Client: The target is a DUF6894 domain-containing protein from Methylobacteriaceae, and the site mixes acidic loops with hydrophobic helix residues. How can a nanobody cover the greasy surface while leaving the charges with water or polar partners?

Target: MPRYFFNVIDGTNLHDDEGTDLPDLETARCVAIRYAGALLEESGLRLRFGDTWHLEATDEARNVLFQLDFRVRPTP

Starting nanobody: QVQLVESGGGLVQAGGSLRLSCAASGRTSIVQSMGWFRQAPGKERESVAAINKVNGRTHYADSVKGRFTISRDNSKNTVYLQMNSLKPEDTAVYYCAAGIGLNLRNIDRYSYWGQGTQVTVSS

Computed backbone of the complex, before any changes:
């Protein structure tokens, strides 16, 4: 069963040094979205206009498999 | 919001057993890890055991491995800590904790905490 690592980058520095065994990439994507949503909900008051937030999913070799990006972007 | 309620603490003689329970309520769908931490007088709170709710993987502190077992009942959002072969050194307040992340070992990854239950192991 592949192991996935979920790291928060360029915002809060939450490093995943344990990883989690999940059956496939689709499952990893769903888990990452749930995790990101909960993190953003708990800390959303700290994100300001212009801030970016990234969650990176990697394999054991630290290859980036996918990334979730969130941005608070002001518009004219 | 997640609320955690511990139960099952008490006084026991060395070599004895206790089973702690932690019931989670509220917005439990965001919880992905649960665990037990303990704090003896004058010491820092330390990890005891934890479980990943997504895949069921567990972590144990070296000092309790082989003696303690963490388990869960997902139909009730409850985790258990079976403590066997208890030693006076296990005397502490035991806290249930829950986190939204999947990391089990790092205390800073746990956002929700119970009130604690006292475990006292007499010589």
């Amino acid at each position: 069963m592949p192991r996935y690592f979920f790291n928060v980058i360029d915002g809060t520095n939450l490093h995943d040094d344990e990883g989690t065994d999940l059956p496939d990439l689709e499952t990893a994507r769903c888990v990452a979205i749930r995790y990101a949503g909960a993190l953003l909900e708990e800390s959303g008051l700290r994100l300001r206009f212009g801030d970016t937030w990234h969650l990176e999913a990697t394999d054991e070799a630290r290859n980036v498999l996918f990334q979730l990006d969130f941005r608070v972007r002001p518009t004219p | 919001q997640v609320q955690l309620v511990e139960s099952g603490g008490g006084l026991v003689q060395a070599g004895g057993s206790l089973r702690l329970s932690c019931a989670a309520s509220g917005r439990t769908s965001i919880v992905q890890s649960m665990g037990w931490f303990r704090q003896a007088p004058g010491k820092e709170r330390e990890s005891v055991a934890a479980i990943n709710k997504v895949n069921g993987r567990t972590h144990y502190a070296d000092s309790v491995k082989g003696r303690f077992t963490i388990s869960r009942d997902n139909s009730k959002n409850t985790v258990y800590l079976q403590m066997n072969s208890l030693k006076p050194e296990d005397t502490a307040v035991y806290y249930c904790a829950a986190g939204i992340g999947l990391n089990l070992r790092n205390i800073d990854r746990y956002s929700y905490w119970g009130q604690g239950t006292q475990v006292t192991v007499s010589s």

Consultant: Everything I say about structures and outcomes comes from computed predictions, not measurements. Each step mutates the binder and is compared with the baseline, the best design so far.

Client: What happens with L102Y and Y112N, both in CDR3?

Consultant: They are predicted to impair binding. Binder L102 originally rests against target F6 and T20, while binder Y112 hydrogen-bonds to target E42. The mutant cannot be placed reliably, so its contacts are unknown.

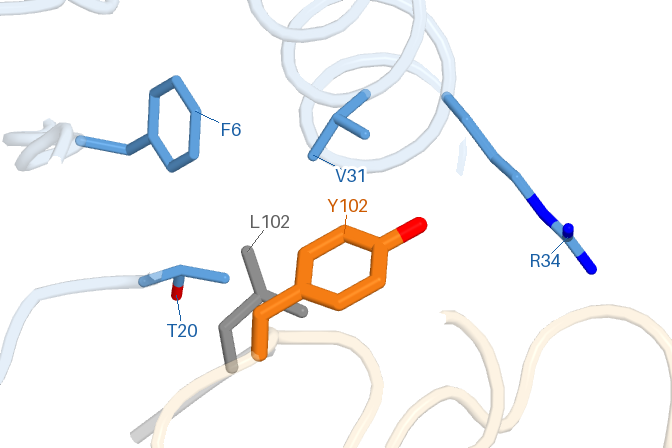
L102Y near target F6, T20, V31 and R34, with the old side chain gray, the new one orange and target residues blue. The close-ups each come from a single predicted structure, whose polar contacts are dashed; the text follows the consensus of the predictions, so the two can differ.

Client: And L102Y with R27Y in CDR1?

Consultant: This pair is predicted to be harmful too. Tyrosine cannot reproduce binder R27's salt bridge to target E41, but without a dependable model of the complex, the cause stays open.

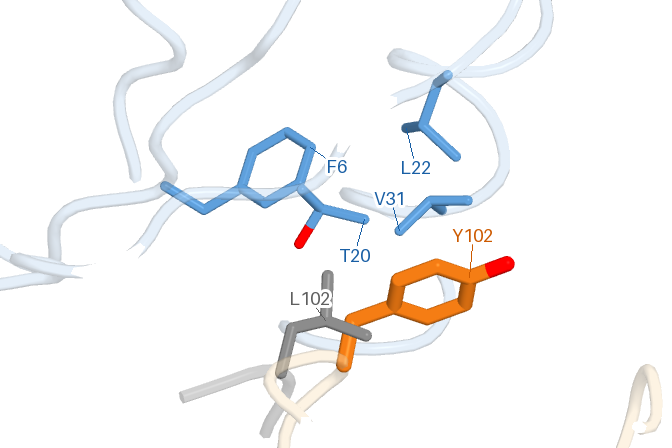
L102Y beside target F6, T20, L22 and V31.

Client: What about I100V and L104I in CDR3?

Consultant: They are predicted to improve binding greatly, and become the baseline. The smaller valine still touches target A38 and L39 but trades E42 for Y35. Binder I104 retains the backbone hydrogen bond to target E18, and binder N52 gains a hydrogen bond to target T20. The loops may seat better, though neither mutation can be credited alone.

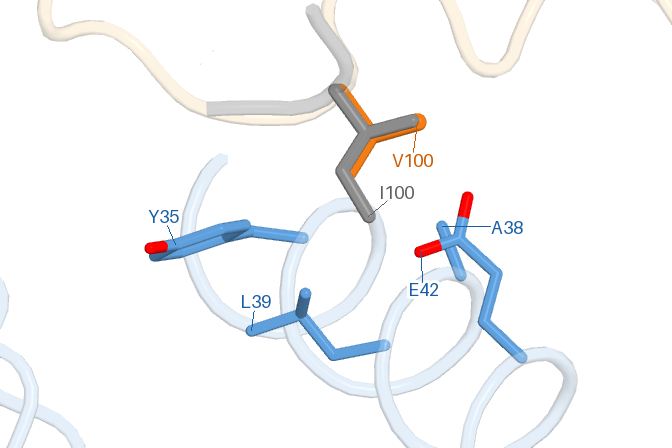
I100V among target Y35, A38, L39 and E42.

Client: Next come L102N and N103H.

Consultant: Together they are predicted to destabilize the complex severely. In the baseline, binder L102 contacts target F6, T20 and V31, and binder N103 hydrogen-bonds to target D16. No trustworthy arrangement emerges for the mutant; polar asparagine may suit leucine's largely hydrophobic surroundings poorly.

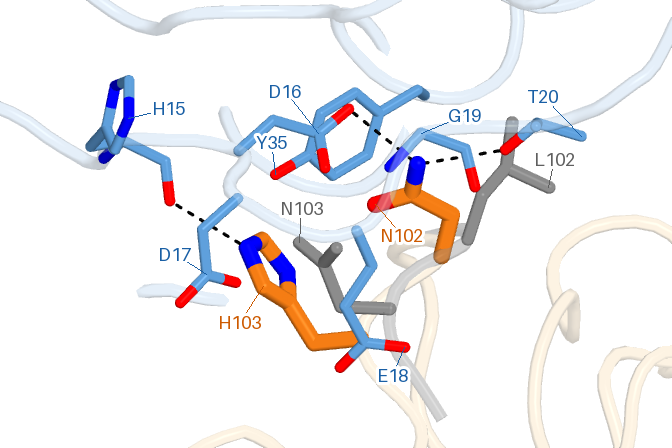
L102N and N103H near target D16, E18, T20 and Y35.

Client: How about N55D in CDR2 with G101H in CDR3?

Consultant: This step is predicted to be helpful, and both mutations stay. Binder D55 keeps the hydrogen bond to target D21's backbone and adds packing against T20 and D21, despite the neighbouring negative charges. Histidine reaches target L39, whereas glycine only grazed Y35. Binder Q32 now meets target Y35, while binder V100 leaves target Y35 and A38. The new packing plausibly outweighs the repulsion.

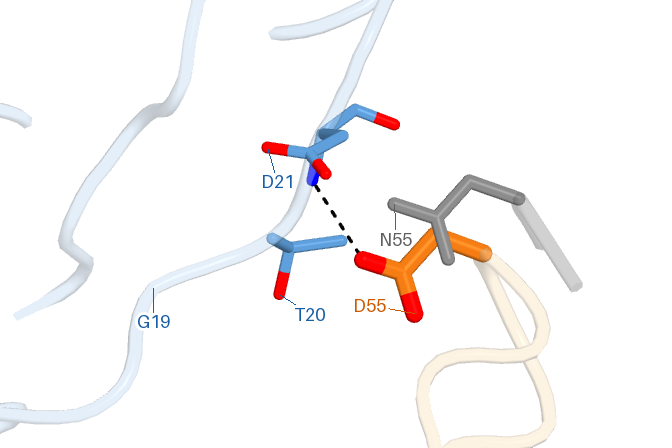
N55D beside target G19, T20 and D21.

Client: And N103P with R109L, in CDR3?

Consultant: They are predicted to stabilize the complex and join the baseline. Proline gives up the hydrogen bond to target D16 but lies against D16 and E18, perhaps stiffening the binder's loop. Leucine settles onto hydrophobic target L14, which arginine hardly reached. Binder R57 also gains a hydrogen bond to target E18's backbone.

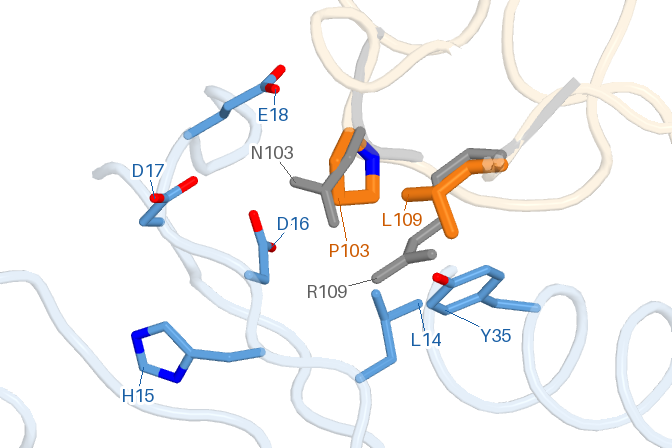
N103P and R109L near target L14, D16 and E18.

Client: What do R27T and N106Y do?

Consultant: They are predicted to be harmless but no better, so the baseline stands. The salt bridge to target E41 disappears, while the CDR3 tyrosine hydrogen-bonds to target D17 and binder R105 gains salt bridges to target D17 and E18. Gains and losses may cancel.

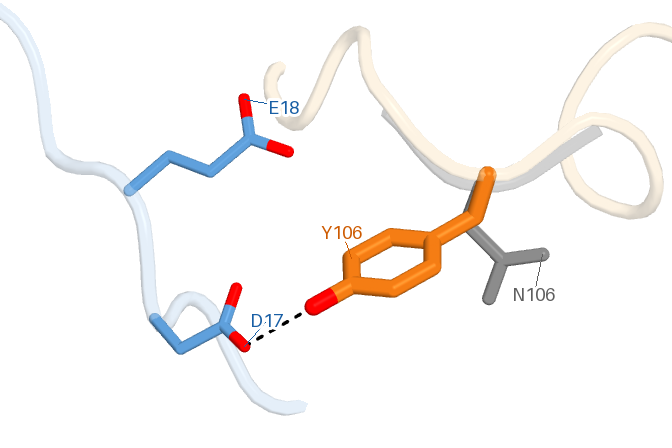
N106Y beside target D17 and E18.

Client: Suppose R57N in CDR2 accompanies L102Y.

Consultant: That is predicted to impair binding sharply. Binder R57 forms a salt bridge with target D21 and hydrogen bonds to the E18 and G19 backbone; asparagine offers only a hydrogen bond to D21. Tyrosine adds contact with target V31 but loses leucine's backbone hydrogen bond to target Y35. Either loss could matter.

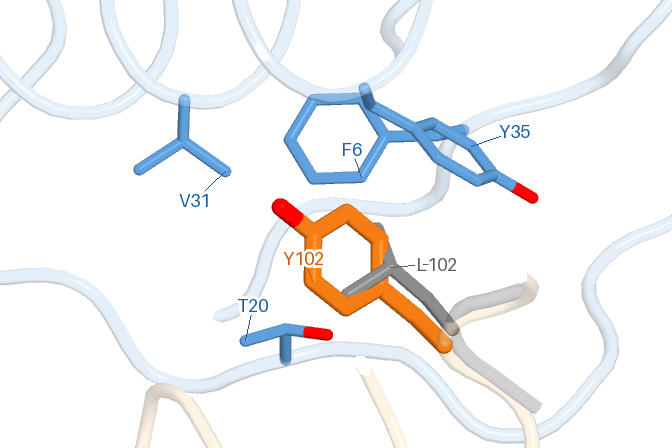
L102Y among target F6, T20, V31 and Y35.

Client: What about Q32N in CDR1 with P103G?

Consultant: The pair is predicted to destabilize the complex. The shorter asparagine scarcely reaches target Y35, and glycine gives up most of proline's contact with target D16 and E18. Poorer packing and a looser loop are plausible causes.

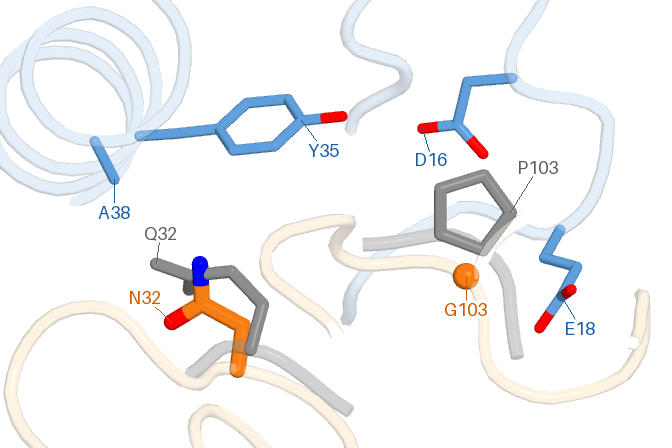
Q32N and P103G near target D16, E18, Y35 and A38.

Client: And two CDR2 histidines, D55H and R57H?

Consultant: They are predicted to be very harmful. Binder H55 shifts from target T20 and D21 to L22, and binder H57 merely brushes target G19. Losing the salt bridge and the hydrogen bonds to the target's backbone probably loosens CDR2's hold.

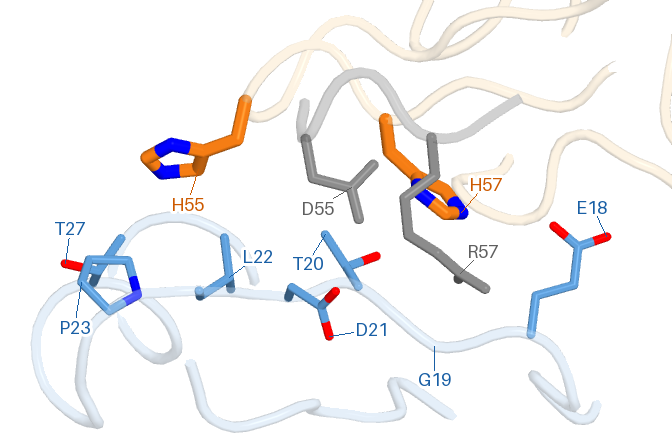
D55H and R57H along target E18, G19, T20, D21 and L22.

Client: How do R27N and S111H fare?

Consultant: They are predicted to leave binding about the same, and are not kept. Asparagine replaces the salt bridge to target E41 with a hydrogen bond, which apparently suffices. The CDR3 histidine, like serine, only skims target E42.

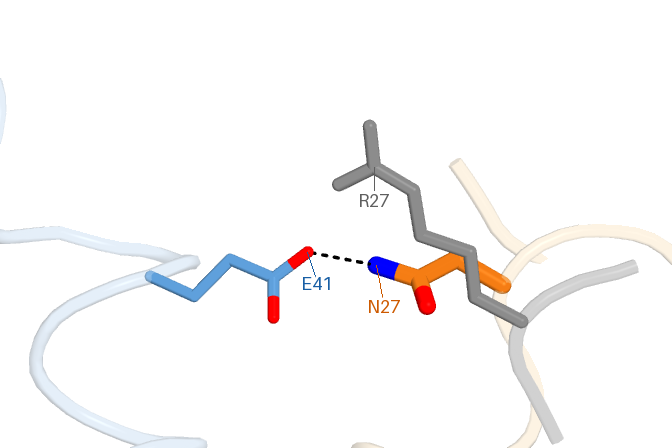
R27N beside target E41.

Client: Next, D55G with L102F?

Consultant: This step is predicted to destabilize the complex greatly. Glycine loses aspartate's contacts with target T20 and D21, and nearby binder N52 and V54 let go of target T20. Phenylalanine keeps leucine's contacts and adds target V31. That points toward CDR2, although the bulky ring could contribute.

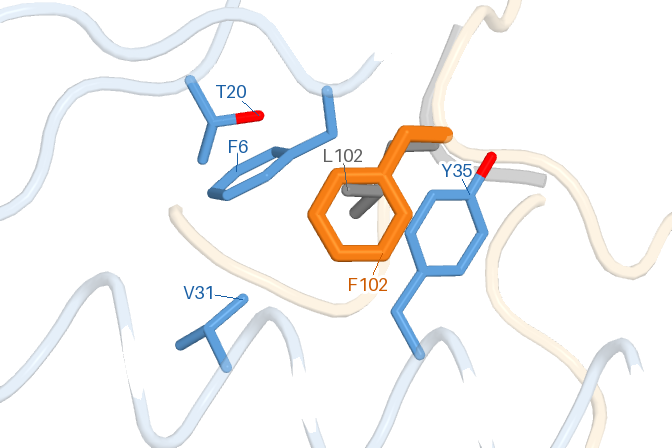
L102F among target F6, T20, V31 and Y35.

Client: What of T58I in CDR2 with P103G?

Consultant: They are predicted to impair binding badly. Binder position 58 has no lasting target contact either way. Glycine again sheds proline's packing, and binder N52 again loses its hydrogen bond to target T20. The contacts don't clearly explain why this pairing costs more than the earlier one.

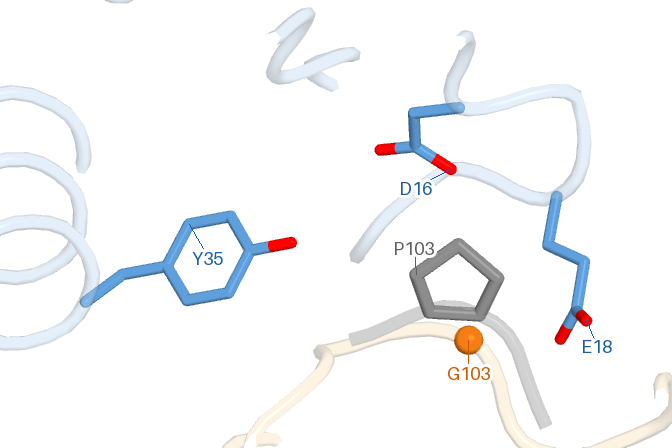
P103G near target D16, E18 and Y35.

Client: And S29Y with I30V, in CDR1?

Consultant: The combination is predicted to be harmless, with no gain to carry forward. Valine touches target A38 as isoleucine does. Serine has no consistent partner, and tyrosine only grazes target R34 and E41.

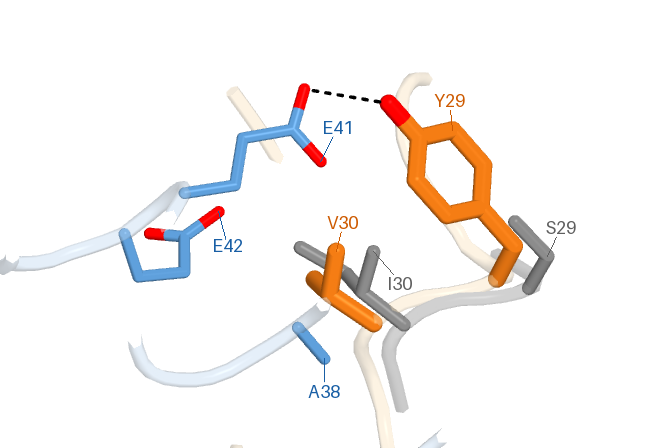
S29Y and I30V near target A38, E41 and E42.

Client: What about V100T and R105K?

Consultant: They are predicted to leave stability roughly unchanged, so the baseline holds. Threonine exchanges valine's contact with target L39 for a hydrogen bond to E42. Lysine preserves arginine's packing and backbone hydrogen bond with target E18.

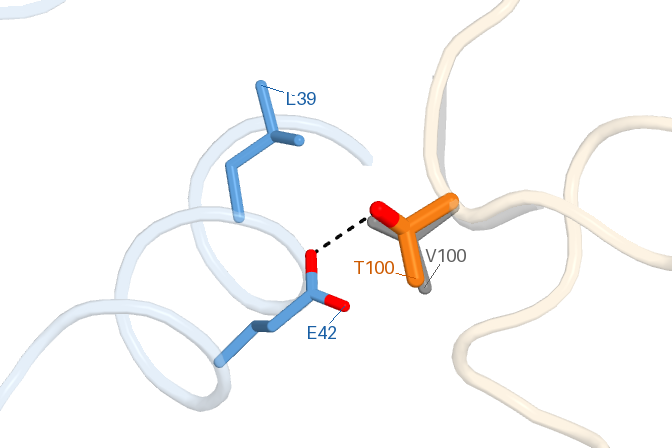
V100T beside target L39 and E42.

Client: How about R105Y with L109S?

Consultant: These are predicted to be highly harmful. They remove a positive charge beside target E18 and a hydrophobic partner for target L14. Either might matter, but the mutant's placement is too uncertain to tell.

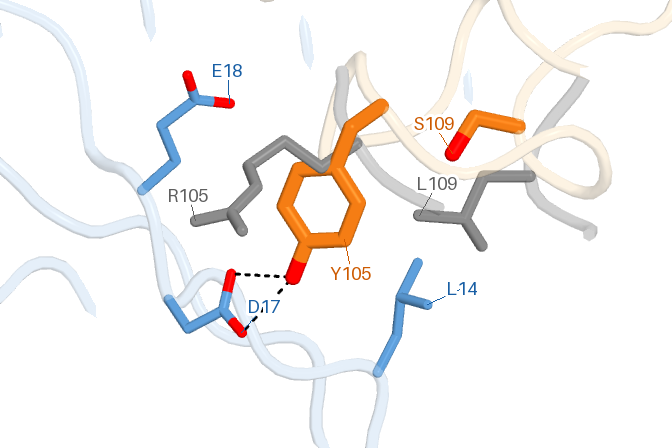
R105Y and L109S near target L14, D17 and E18.

Client: And the reversion D55N with L102F?

Consultant: That is predicted to impair binding severely. Asparagine keeps the hydrogen bond to target D21's backbone. Phenylalanine reaches target V31 but loses the backbone bond to Y35, and binder V54 leaves target T20 and V31. The ring may be displacing CDR2, though its effect is not isolated.

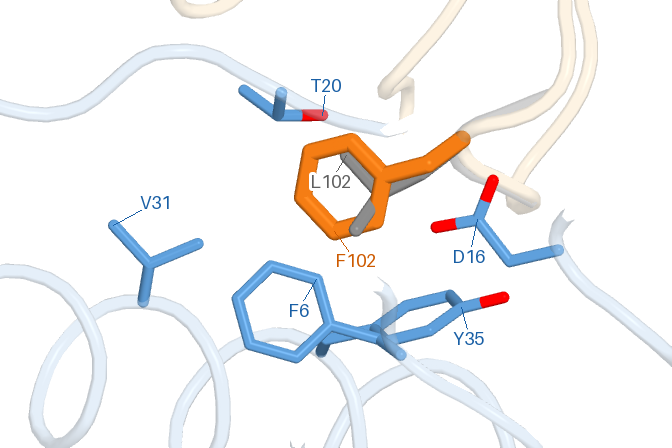
L102F near target F6, D16, T20, V31 and Y35.

Client: What do N52T and V54E do in CDR2?

Consultant: They are predicted to destabilize the complex strongly. Threonine loses asparagine's hydrogen bond to target T20. Glutamate stays against target V31 and gains a salt bridge to R34, but abandons T20. The new charge pair apparently cannot compensate.

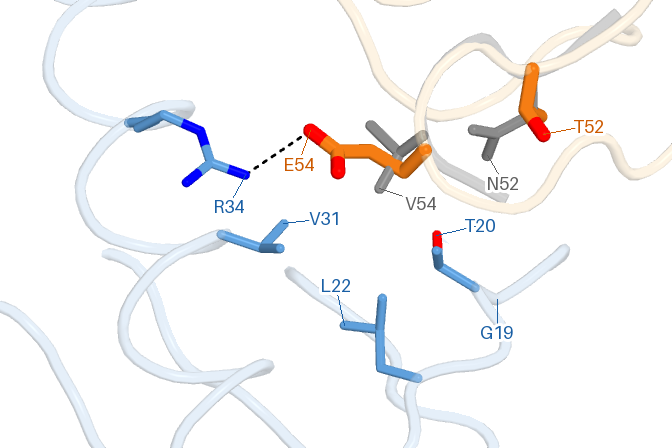
N52T and V54E near target T20, V31 and R34.

Client: Which design is best overall?

Consultant: The one carrying N55D, I100V, G101H, N103P, L104I and R109L. Together they are predicted to improve binding greatly over the start, with a confidently modelled interface.

Final nanobody: QVQLVESGGGLVQAGGSLRLSCAASGRTSIVQSMGWFRQAPGKERESVAAINKVDGRTHYADSVKGRFTISRDNSKNTVYLQMNSLKPEDTAVYYCAAGVHLPIRNIDLYSYWGQGTQVTVSS

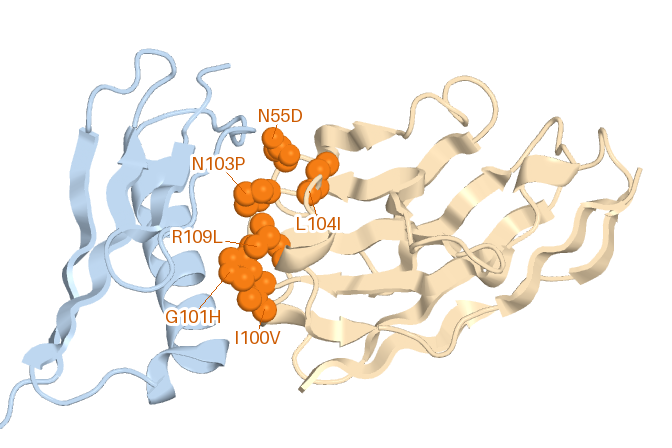
The whole final complex, with the target pale blue, the binder pale orange and side chains that differ from the start as orange spheres.

Client: So what does this target want from a binder?

Consultant: The predictions favor compact CDR3 packing: binder L102 against target F6 and Y35, binder V100 and H101 against target L39, binder P103 against target D16 and E18, and binder L109 against target L14. The binder's backbone at 104 and 105 hydrogen-bonds to target E18. In CDR2, they favor polar N52, small hydrophobic V54, D55 and positively charged R57, which together hold the target loop from E18 to D21.

Binder positions 27, 29, 30 and 111 look more tolerant. Because mutations come in pairs, individual preferences remain inferences. Still, the predictions favor avoiding aromatics or asparagine at 102, glycine at 103, and changes that cost CDR2 its hold on target T20 and D21.